Interviewer: Let's start with the chemical problem. The target is a KTSC domain-containing protein from Hyphomicrobiales, and this site mixes unlike neighbors: a greasy patch on a helix, a phenylalanine-bearing strand, a proline-rich loop, and acidic and basic side chains around them. How can one small surface satisfy all of that?

Designer: It has to place greasy, charged and hydrogen-bonding side chains side by side, each facing its match. The binder is a 65-residue helical minibinder. Its structures, and every verdict on whether a substitution helps, hurts or leaves binding unchanged, come from computation, not from measurement. Whether any version really binds is unknown.

Interviewer: Here are the two chains.

Target: MAVFKTKRLKGVDYHLDHLDPFQFALAVDQASYTVEVHFSCHCFTEEIAAHHTPDLYYSHAGERRAFNMDRYDQSKLLPGLIASLGNRSVYYTRQVNYFFLRDMPNLVGPYVVFFDPAKAKKTGVDVLLNVQSAYCKPGMTDRAAPVRFTTLVEATAKANPVNRGPIQQIKRK

Starting binder: RLTPEERRRNLRWLRAILRALKRSSAWRNPAFRRRVRKAYRDVVNRIFREGDREEVRRLFELLES

Computed backbone of the complex, before any changes:
Amino acid sequence: MAVFKTKRLKGVDYHLDHLDPFQFALAVDQASYTVEVHFSCHCFTEEIAAHHTPDLYYSHAGERRAFNMDRYDQSKLLPGLIASLGNRSVYYTRQVNYFFLRDMPNLVGPYVVFFDPAKAKKTGVDVLLNVQSAYCKPGMTDRAAPVRFTTLVEATAKANPVNRGPIQQIKRK
Amino acid sequence: RLTPEERRRNLRWLRAILRALKRSSAWRNPAFRRRVRKAYRDVVNRIFREGDREEVRRLFELLES
């Protein structure tokens, strides 16, 4: 069952099933952790502003926001980016979120993905990864504290503190 | 609007992501794989113009293999 209803805009259907929850296994040394990924509607919507016409409005989970075509298009690559993180570095924000960056085709500035990991309470899942938002952010900082994604997932699964590196230059590839 | 070098860089980027994704256990799930294939085709078709047909064809071959 689809989590997000299809957006109909000017006679065209914009399907969102690419953002249905999914699972993947992450190998960390001799262990394997099952990660379940969920997406927020913020991955394809933005805050309503005065210029938005009502045909752009999108309601989900008690929020009303504006459908954003650029975010929607970019979100099509988002599940694959998450599923393929592997041992790459992610970064800690001063706002208590984790994020990673990618240089995506036809973007001005990096595509930034903000997420929260949590120890899962569901049988068969070790970590719940909540993707909070993703969008092009030209002014995103070039410096933040790194954590290997494997380290983050393992610590989260074990309910251990997450050890972060010193603030350094972000790698954007 | 993209230069030829920018297009080549973007295609290399997409292929690298796709190769990494195919190694993920998520790729073994038929429903996930179908959704990602559809999504990647949509992205490629919206971003790349007619002049990139051979490079796009190679990407689709990787996607379907």

The first variant is p.Arg35Asp/p.Tyr40Glu, both on the binder's second helix. What do the old residues do?

Designer: Arg35 lies against the target's Asp17 and His18 and hydrogen-bonds to the backbone of Asp17. Tyr40 rests on the target's Leu77. The variant is a far poorer predicted binder, so the start remains the running best. The model finds no dependable placement, so there are no new contacts to read. A likely reason is misplaced negative charge, beside acidic Asp17 and against greasy Leu77.

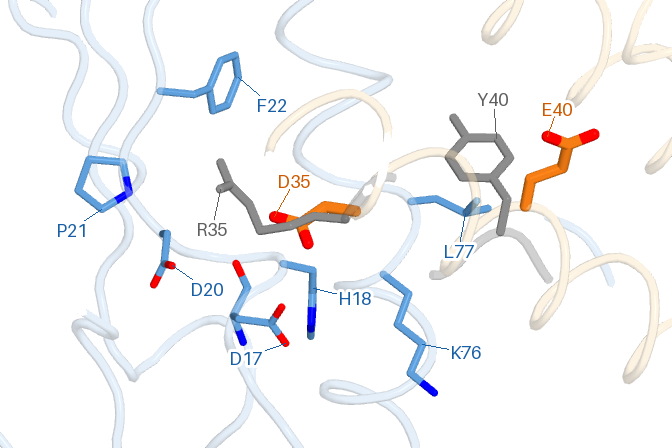
p.Arg35Asp/p.Tyr40Glu laid onto the earlier pose, with old side chains gray, new ones orange and target residues including Asp17, His18 and Leu77 blue. Only one of the repeated predictions is pictured each time, with dashes for its possible hydrogen bonds; the description keeps to bonds found in a majority of the models.

Interviewer: Next is p.Ser25Ala/p.Arg35Ile. Ser25 is in the loop between the first two helices.

Designer: Ser25 hydrogen-bonds to the backbone of the target's Ala25, and Arg35 holds Asp17 as before. This is a large predicted loss, and the start stands. Ile35 still touches Asp17 and His18, and the binder's new Ala25 touches the target's Ala25, but both hydrogen bonds are gone. Trp13 also leaves Asp103, and Ser24 leaves Ala83. Probably the nonpolar side chains cannot replace the lost polar bonds.

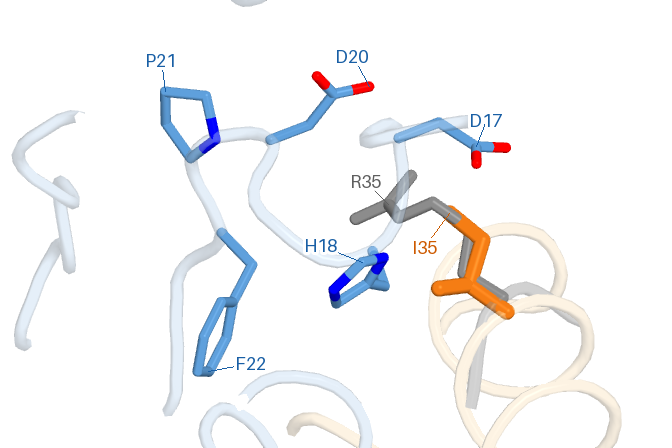
p.Arg35Ile beside the target's Asp17, His18, Asp20, Pro21 and Phe22.

Interviewer: Then p.Leu21Val/p.Ala26Leu, one near the end of the first helix, one in the loop.

Designer: Leu21 sits on the target's Gly80, and Ala26 on Phe22. The variant is a poorer predicted binder and is not kept. Val21 still meets Gly80, while Leu26 touches Phe22 and Phe24. Arg35 gains a hydrogen bond to the backbone of Asp20, but Trp13 loses Leu81 and Ser24 loses all contact with Ala83. Perhaps the bulkier Leu26 disturbs its loop neighbor Ser24.

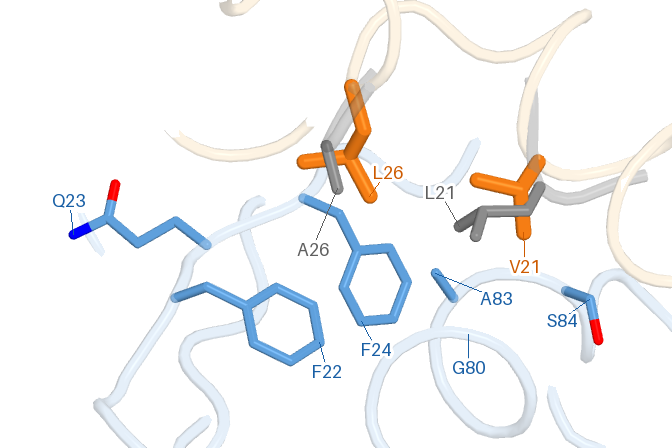
p.Leu21Val/p.Ala26Leu near the target's Phe22, Phe24, Gly80 and Ala83.

Interviewer: p.Ile17Leu/p.Asp42Glu keeps the character of both side chains. What are they touching?

Designer: Ile17, on the first helix, covers the target's Leu81. Asp42, on the second, contacts Lys76 and forms a salt bridge with it. Here there is a predicted gain, and this variant becomes the running best. Leu17 still covers Leu81, and Glu42 keeps the salt bridge. Ile47 now reaches Asn106, though Leu14 lets go of Leu77. The greasy and acidic roles are preserved, but the contacts do not show where the gain comes from.

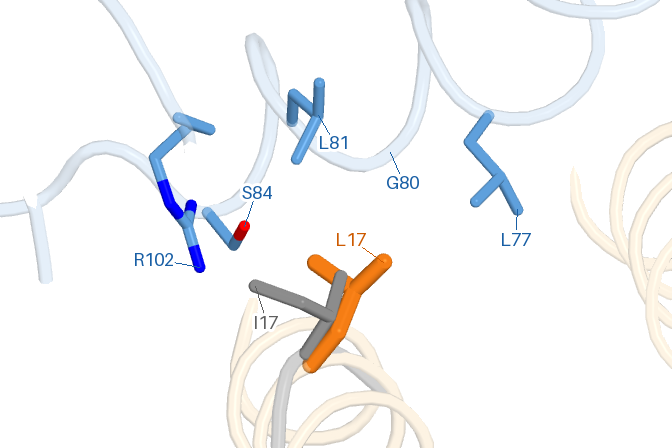
p.Ile17Leu near the target's Leu77, Gly80, Leu81, Ser84 and Arg102.

Interviewer: On that new background comes p.Leu14Ala/p.Ala20Ile, both on the first helix.

Designer: Leu14 now rests on the target's Pro105, and Ala20 only grazes Ser84. The pair makes a far poorer predicted binder, so the running best is unchanged. Ala14 touches nothing steadily, while Ile20 presses on Ser84. Trp13 loses Leu81 and its hydrogen bond to the Asp103 backbone, and Ser24 loses its bond to Ala83. One plausible reason is that alanine is too small to cover Pro105, but Ile20 may share the blame.

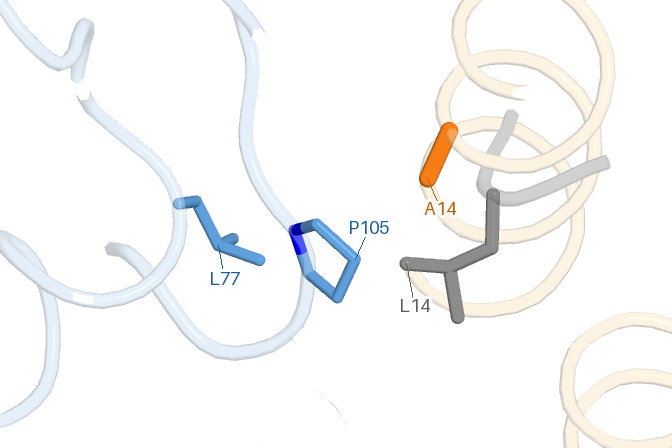
p.Leu14Ala near the target's Leu77 and Pro105.

Interviewer: What about p.Ser24Trp/p.Arg35Asn?

Designer: Loop residue Ser24 contacts the target's Ala83 and hydrogen-bonds to its backbone; Arg35 does the same at Asp17, touching His18 too. Predicted binding drops sharply, and the variant is set aside. Trp24 lands on Ser84 and Gly86, and the whole binder moves. Asn35 keeps its hydrogen bond to the Asp17 backbone but loses the surrounding contact. Trp13, Leu14 and Val43 each lose a contact as well. Most likely, a large tryptophan cannot stand in for a small, polar serine.

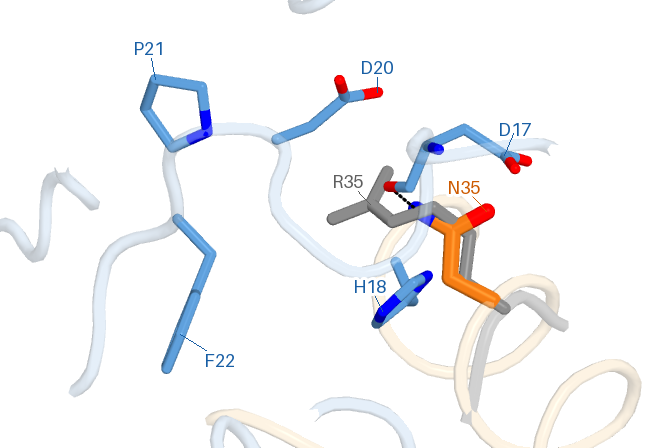
p.Arg35Asn near the target's Asp17, His18, Asp20, Pro21 and Phe22.

Interviewer: Now two small residues change: p.Ala20Gly/p.Ala26Val.

Designer: Ala20 grazes the target's Ser84, and Ala26 sits on Phe22. This is another far poorer predicted binder, and the running best holds. Gly20 makes no steady contact; Val26 touches Phe22 and Phe24. Leu14 regains Leu77, but Ser24 again loses Ala83 and Ile47 loses Pro105. As with Leu26, extra bulk at position 26 may upset Ser24, though Gly20 could contribute.

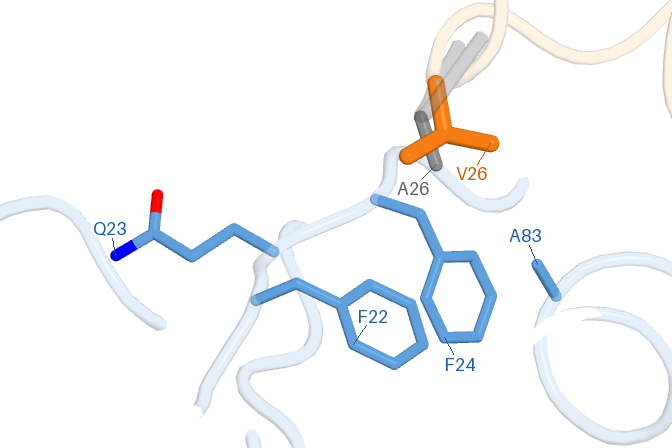
p.Ala26Val near the target's Phe22, Gln23, Phe24 and Ala83.

Interviewer: p.Trp13Phe/p.Arg35Gln touches a big aromatic residue. How much does Trp13 do?

Designer: A lot. On the first helix, it spans the target's Leu77, Leu81, Arg102, Asp103, Met104 and Pro105, with a hydrogen bond to the Asp103 backbone. Arg35 is in its usual place at Asp17 and His18. The variant is a poorer predicted binder and goes no further. Phe13 keeps only Arg102, Met104 and Pro105. Gln35 still touches Asp17 and His18 and hydrogen-bonds to Asp17, while Ser24 loses some contact with Ala83. Gln35's missing positive charge may matter beside Asp17, but the pair does not separate the two effects.

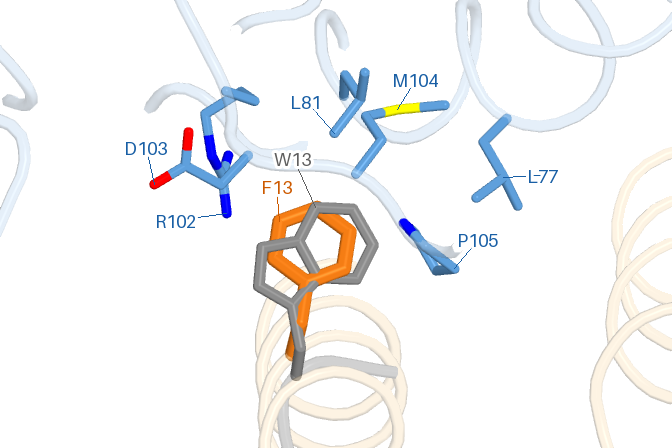
p.Trp13Phe, paired with p.Arg35Gln, near the target's Leu77, Leu81, Arg102, Asp103, Met104 and Pro105.

Interviewer: And p.Phe32Tyr/p.Ile47Lys, both on the second helix?

Designer: Phe32 covers the target's Phe22 and Pro79; Ile47 covers Pro105 and Asn106. Predicted binding stays level, so the running best is retained. Tyr32 keeps both of its partners. Lys47 forms salt bridges with Asp70 and Asp73, and its backbone hydrogen-bonds to Asn106. Elsewhere, Leu14 trades Pro105 for Leu77, and Ser24 loses its hydrogen bond. The new charge pairing may offset the lost greasy contact.

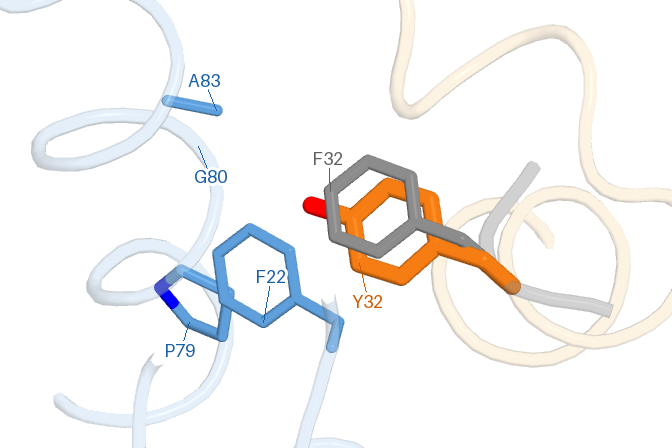
p.Phe32Tyr near the target's Phe22, Pro79, Gly80 and Ala83.

Interviewer: p.Asn10Ile/p.Tyr40Phe makes two residues less polar. What is at stake?

Designer: Asn10, on the first helix, touches the target's Pro105 and hydrogen-bonds to Asn106. Tyr40 has only a marginal contact with Leu77. The prediction falls a long way, and the running best stays. The model again has no trustworthy placement, so new contacts cannot be described. Isoleucine's side chain cannot hydrogen-bond to Asn106, which may be part of the problem.

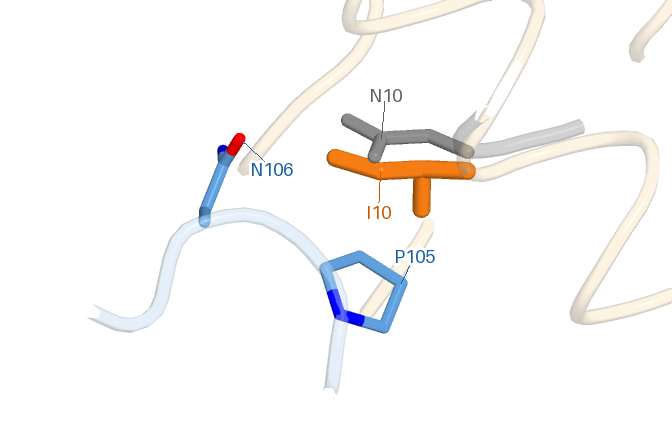
p.Asn10Ile laid onto the earlier pose, near the target's Pro105 and Asn106.

Interviewer: Then p.Leu14Ile/p.Ile47Glu.

Designer: Both old residues lean on the target's Pro105, and Ile47 also meets Asn106. The variant matches the running best in predicted binding and does not replace it. Ile14 has a slight contact with Leu77, and Glu47 a slight one with Asn106. Glu42 contacts Lys76 more fully, yet Arg46 comes near that same positive charge, and Trp13 loses Leu77 and its hydrogen bond. The contacts do not explain why the result holds level.

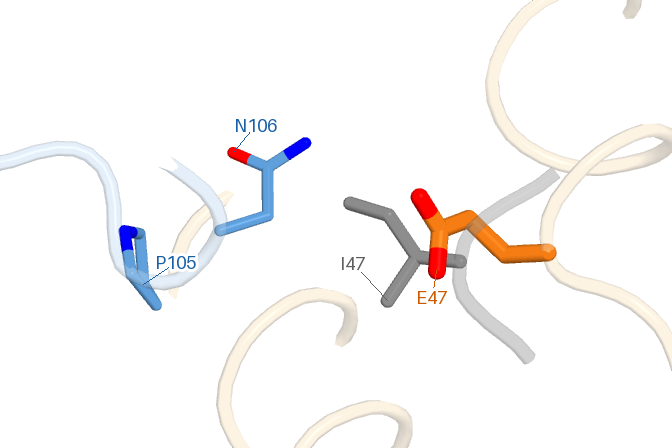
p.Ile47Glu near the target's Pro105 and Asn106.

Interviewer: Position 10 returns in p.Asn10His/p.Phe32Met.

Designer: Asn10 has its contact with the target's Pro105 and its hydrogen bond to Asn106, while Phe32 covers Phe22 and Pro79. This is a far poorer predicted binder, and nothing carries forward. His10 keeps Asn10's contacts and adds more with Asn106. Met32 keeps Phe22 but loses Pro79. Arg35 gains a bond to the Asp20 backbone, yet Trp13 and Ser24 lose theirs. A likely factor is that methionine lacks the aromatic ring that suits Phe22.

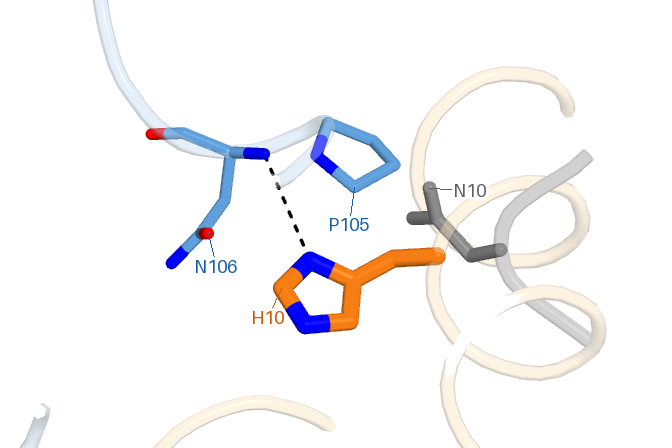
p.Asn10His near the target's Pro105 and Asn106.

Interviewer: p.Trp13Phe comes back with a different partner: p.Trp13Phe/p.Ile47Leu.

Designer: Trp13 still has its broad contact from Leu77 to Pro105 on the target, and Ile47 still meets Pro105 and Asn106. There is no real predicted change, and the running best remains. Phe13 keeps Arg102, Met104 and Pro105, Leu47 keeps both of Ile47's partners, and Leu14 adds Leu77. Both substitutions preserve the basic character, aromatic for aromatic and greasy for greasy, which probably helps.

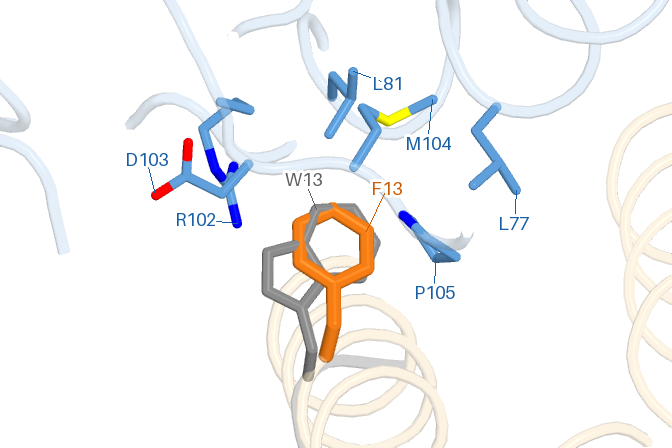
p.Trp13Phe, paired with p.Ile47Leu, near the target's Leu77, Leu81, Arg102, Asp103, Met104 and Pro105.

Interviewer: And p.Phe32Val/p.Arg35Tyr?

Designer: Phe32 covers the target's Phe22 and Pro79, and Arg35 grips Asp17. The pair brings a large predicted loss and is dropped. No reliable placement emerges, so the new contacts are unknown. Valine gives up the ring at position 32 and tyrosine the positive charge at 35; either could be responsible.

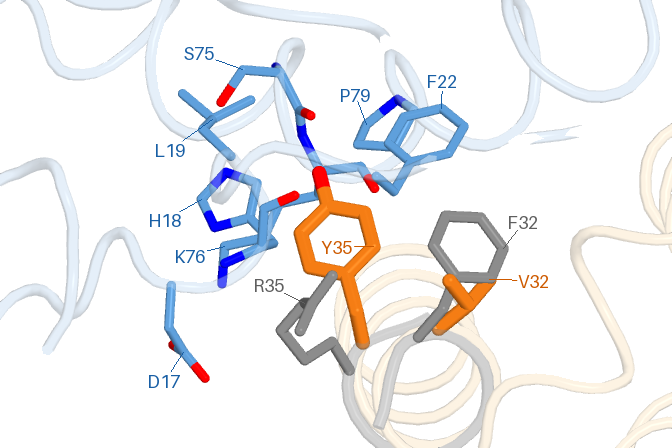
p.Phe32Val/p.Arg35Tyr laid onto the earlier pose, near the target's Asp17, His18, Phe22, Lys76 and Pro79.

Interviewer: p.Arg35Tyr appears again, now as p.Arg35Tyr/p.Glu42Gln.

Designer: Arg35 has its Asp17 backbone bond and its contact with His18; Glu42 has its salt bridge with the target's Lys76. The variant is a far poorer predicted binder, leaving the running best in place. Tyr35 still touches Asp17 and His18 and hydrogen-bonds to Asp17, and Gln42 hydrogen-bonds to Lys76. Arg46 draws near Lys76, while Trp13 and Val43 lose contacts. Both new side chains are neutral, so lost charge attraction is a reasonable suspect.

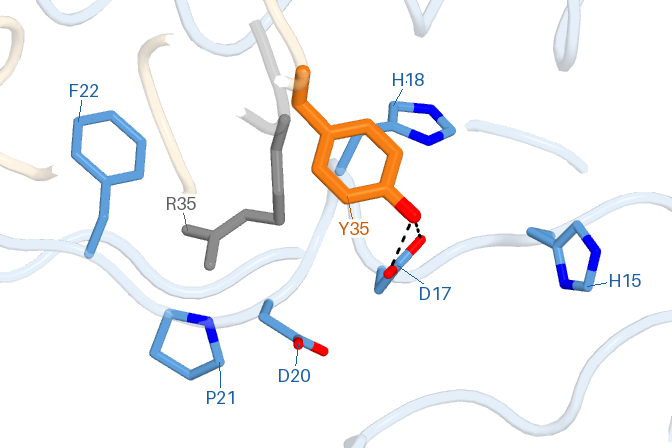
p.Arg35Tyr, paired with p.Glu42Gln, near the target's His15, Asp17, His18, Asp20, Pro21 and Phe22.

Interviewer: Next is p.Trp13Phe/p.Arg57Glu. Where is Arg57?

Designer: On the third helix, with no steady contact to the target. Trp13 has the same wide footprint and Asp103 backbone bond as before. The combination is a better predicted binder and becomes the running best. Phe13 touches Arg102, Asp103, Met104 and Pro105; Glu57 touches nothing on the target. Ser24 loses some contact with Ala83 but keeps its hydrogen bond. The contacts do not account for the gain, and the pair cannot divide the credit.

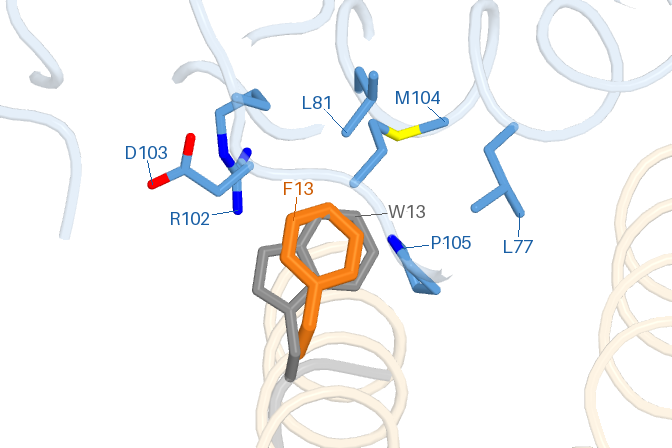
p.Trp13Phe, paired with p.Arg57Glu, near the target's Leu77, Leu81, Arg102, Asp103, Met104 and Pro105.

Interviewer: With Phe13 and Glu57 in place, the next variant is p.Leu21Val/p.Ala39Val.

Designer: Leu21 sits on the target's Gly80, and Ala39, on the second helix, on Lys76. Predicted binding is about equal, so the running best is kept. Val21 holds Gly80, and Val39 reaches His18 as well as Lys76. Lys38 gains a salt bridge with Asp17, but Phe13 loses Arg102 and Ser24 loses its hydrogen bond. These gains and losses may roughly cancel.

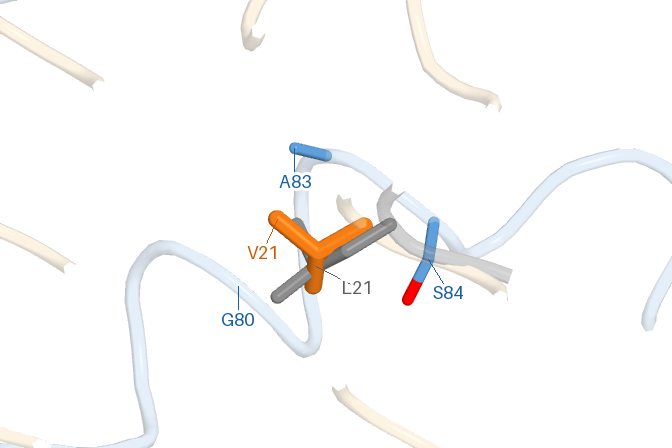
p.Leu21Val near the target's Gly80, Ala83 and Ser84.

Interviewer: And p.Ala26Gln/p.Ile47Leu?

Designer: Ala26 rests on the target's Phe22, and Ile47 on Pro105 and Asn106. This is a far poorer predicted binder, and the running best survives. Gln26 hydrogen-bonds to the Gln23 backbone and touches Gln23 and Phe24, but leaves Phe22. Leu47 has no steady contact. Ser24 loses its bond to Ala83, and Arg35 swaps Asp17's backbone for Asp20's. A larger, polar side chain seems a poor match for greasy Phe22.

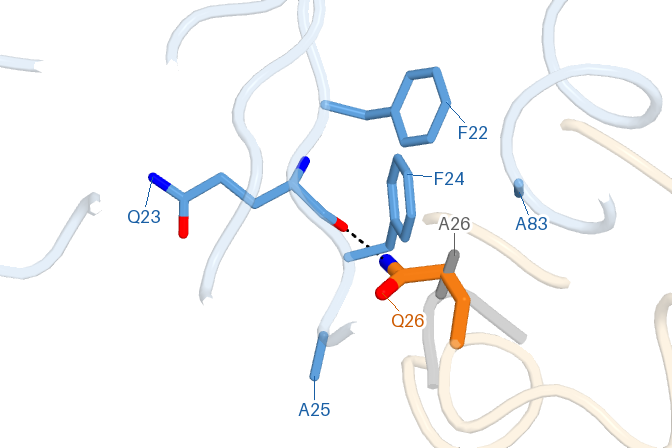
p.Ala26Gln near the target's Phe22, Gln23, Phe24, Ala25 and Ala83.

Interviewer: So which design finishes on top?

Designer: The one carrying Phe13, Leu17, Glu42 and Glu57, a far better predicted binder than the start.

Final binder: RLTPEERRRNLRFLRALLRALKRSSAWRNPAFRRRVRKAYREVVNRIFREGDREEVERLFELLES

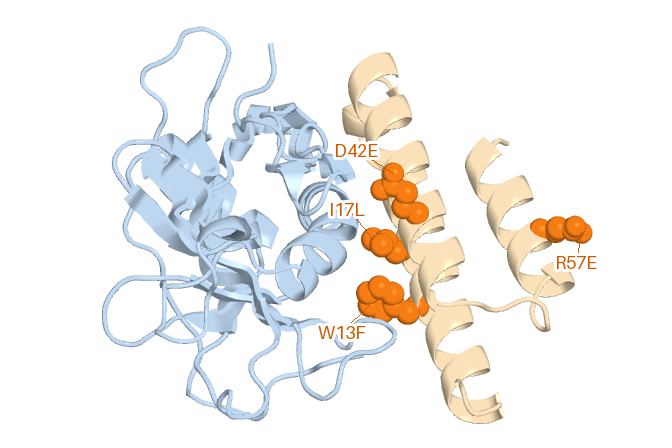
The whole final complex, with the target pale blue, the binder pale orange and the four changed side chains as orange spheres.

Interviewer: What, then, does this target want from a binder?

Designer: The predictions favor arginine at position 35, facing Asp17. Asp, Ile, Asn, Gln and Tyr all come out poorer there, though always alongside a second substitution. They favor an aromatic at 32 against Phe22: Tyr holds level, while the Met and Val variants fall. At 13, Phe can replace Trp, depending on its partner.

Small Ala26 looks best beside Phe22, since Leu, Val and Gln all accompany losses. Keep Ser24 and Ser25 for their backbone hydrogen bonds, and Asn10 near Asn106, though each of these rests on paired evidence. An acid at 42 suits Lys76, with Glu in the best design.

Greasy residues belong at 14, 17 and 21, facing Pro105, the Leu77 and Leu81 patch, and Gly80. Position 47 is more forgiving: Lys, Glu and Leu can each hold level. Above all, avoid negative charge near Asp17, bulk in the tight loop, and the assumption that keeping a contact keeps the predicted binding.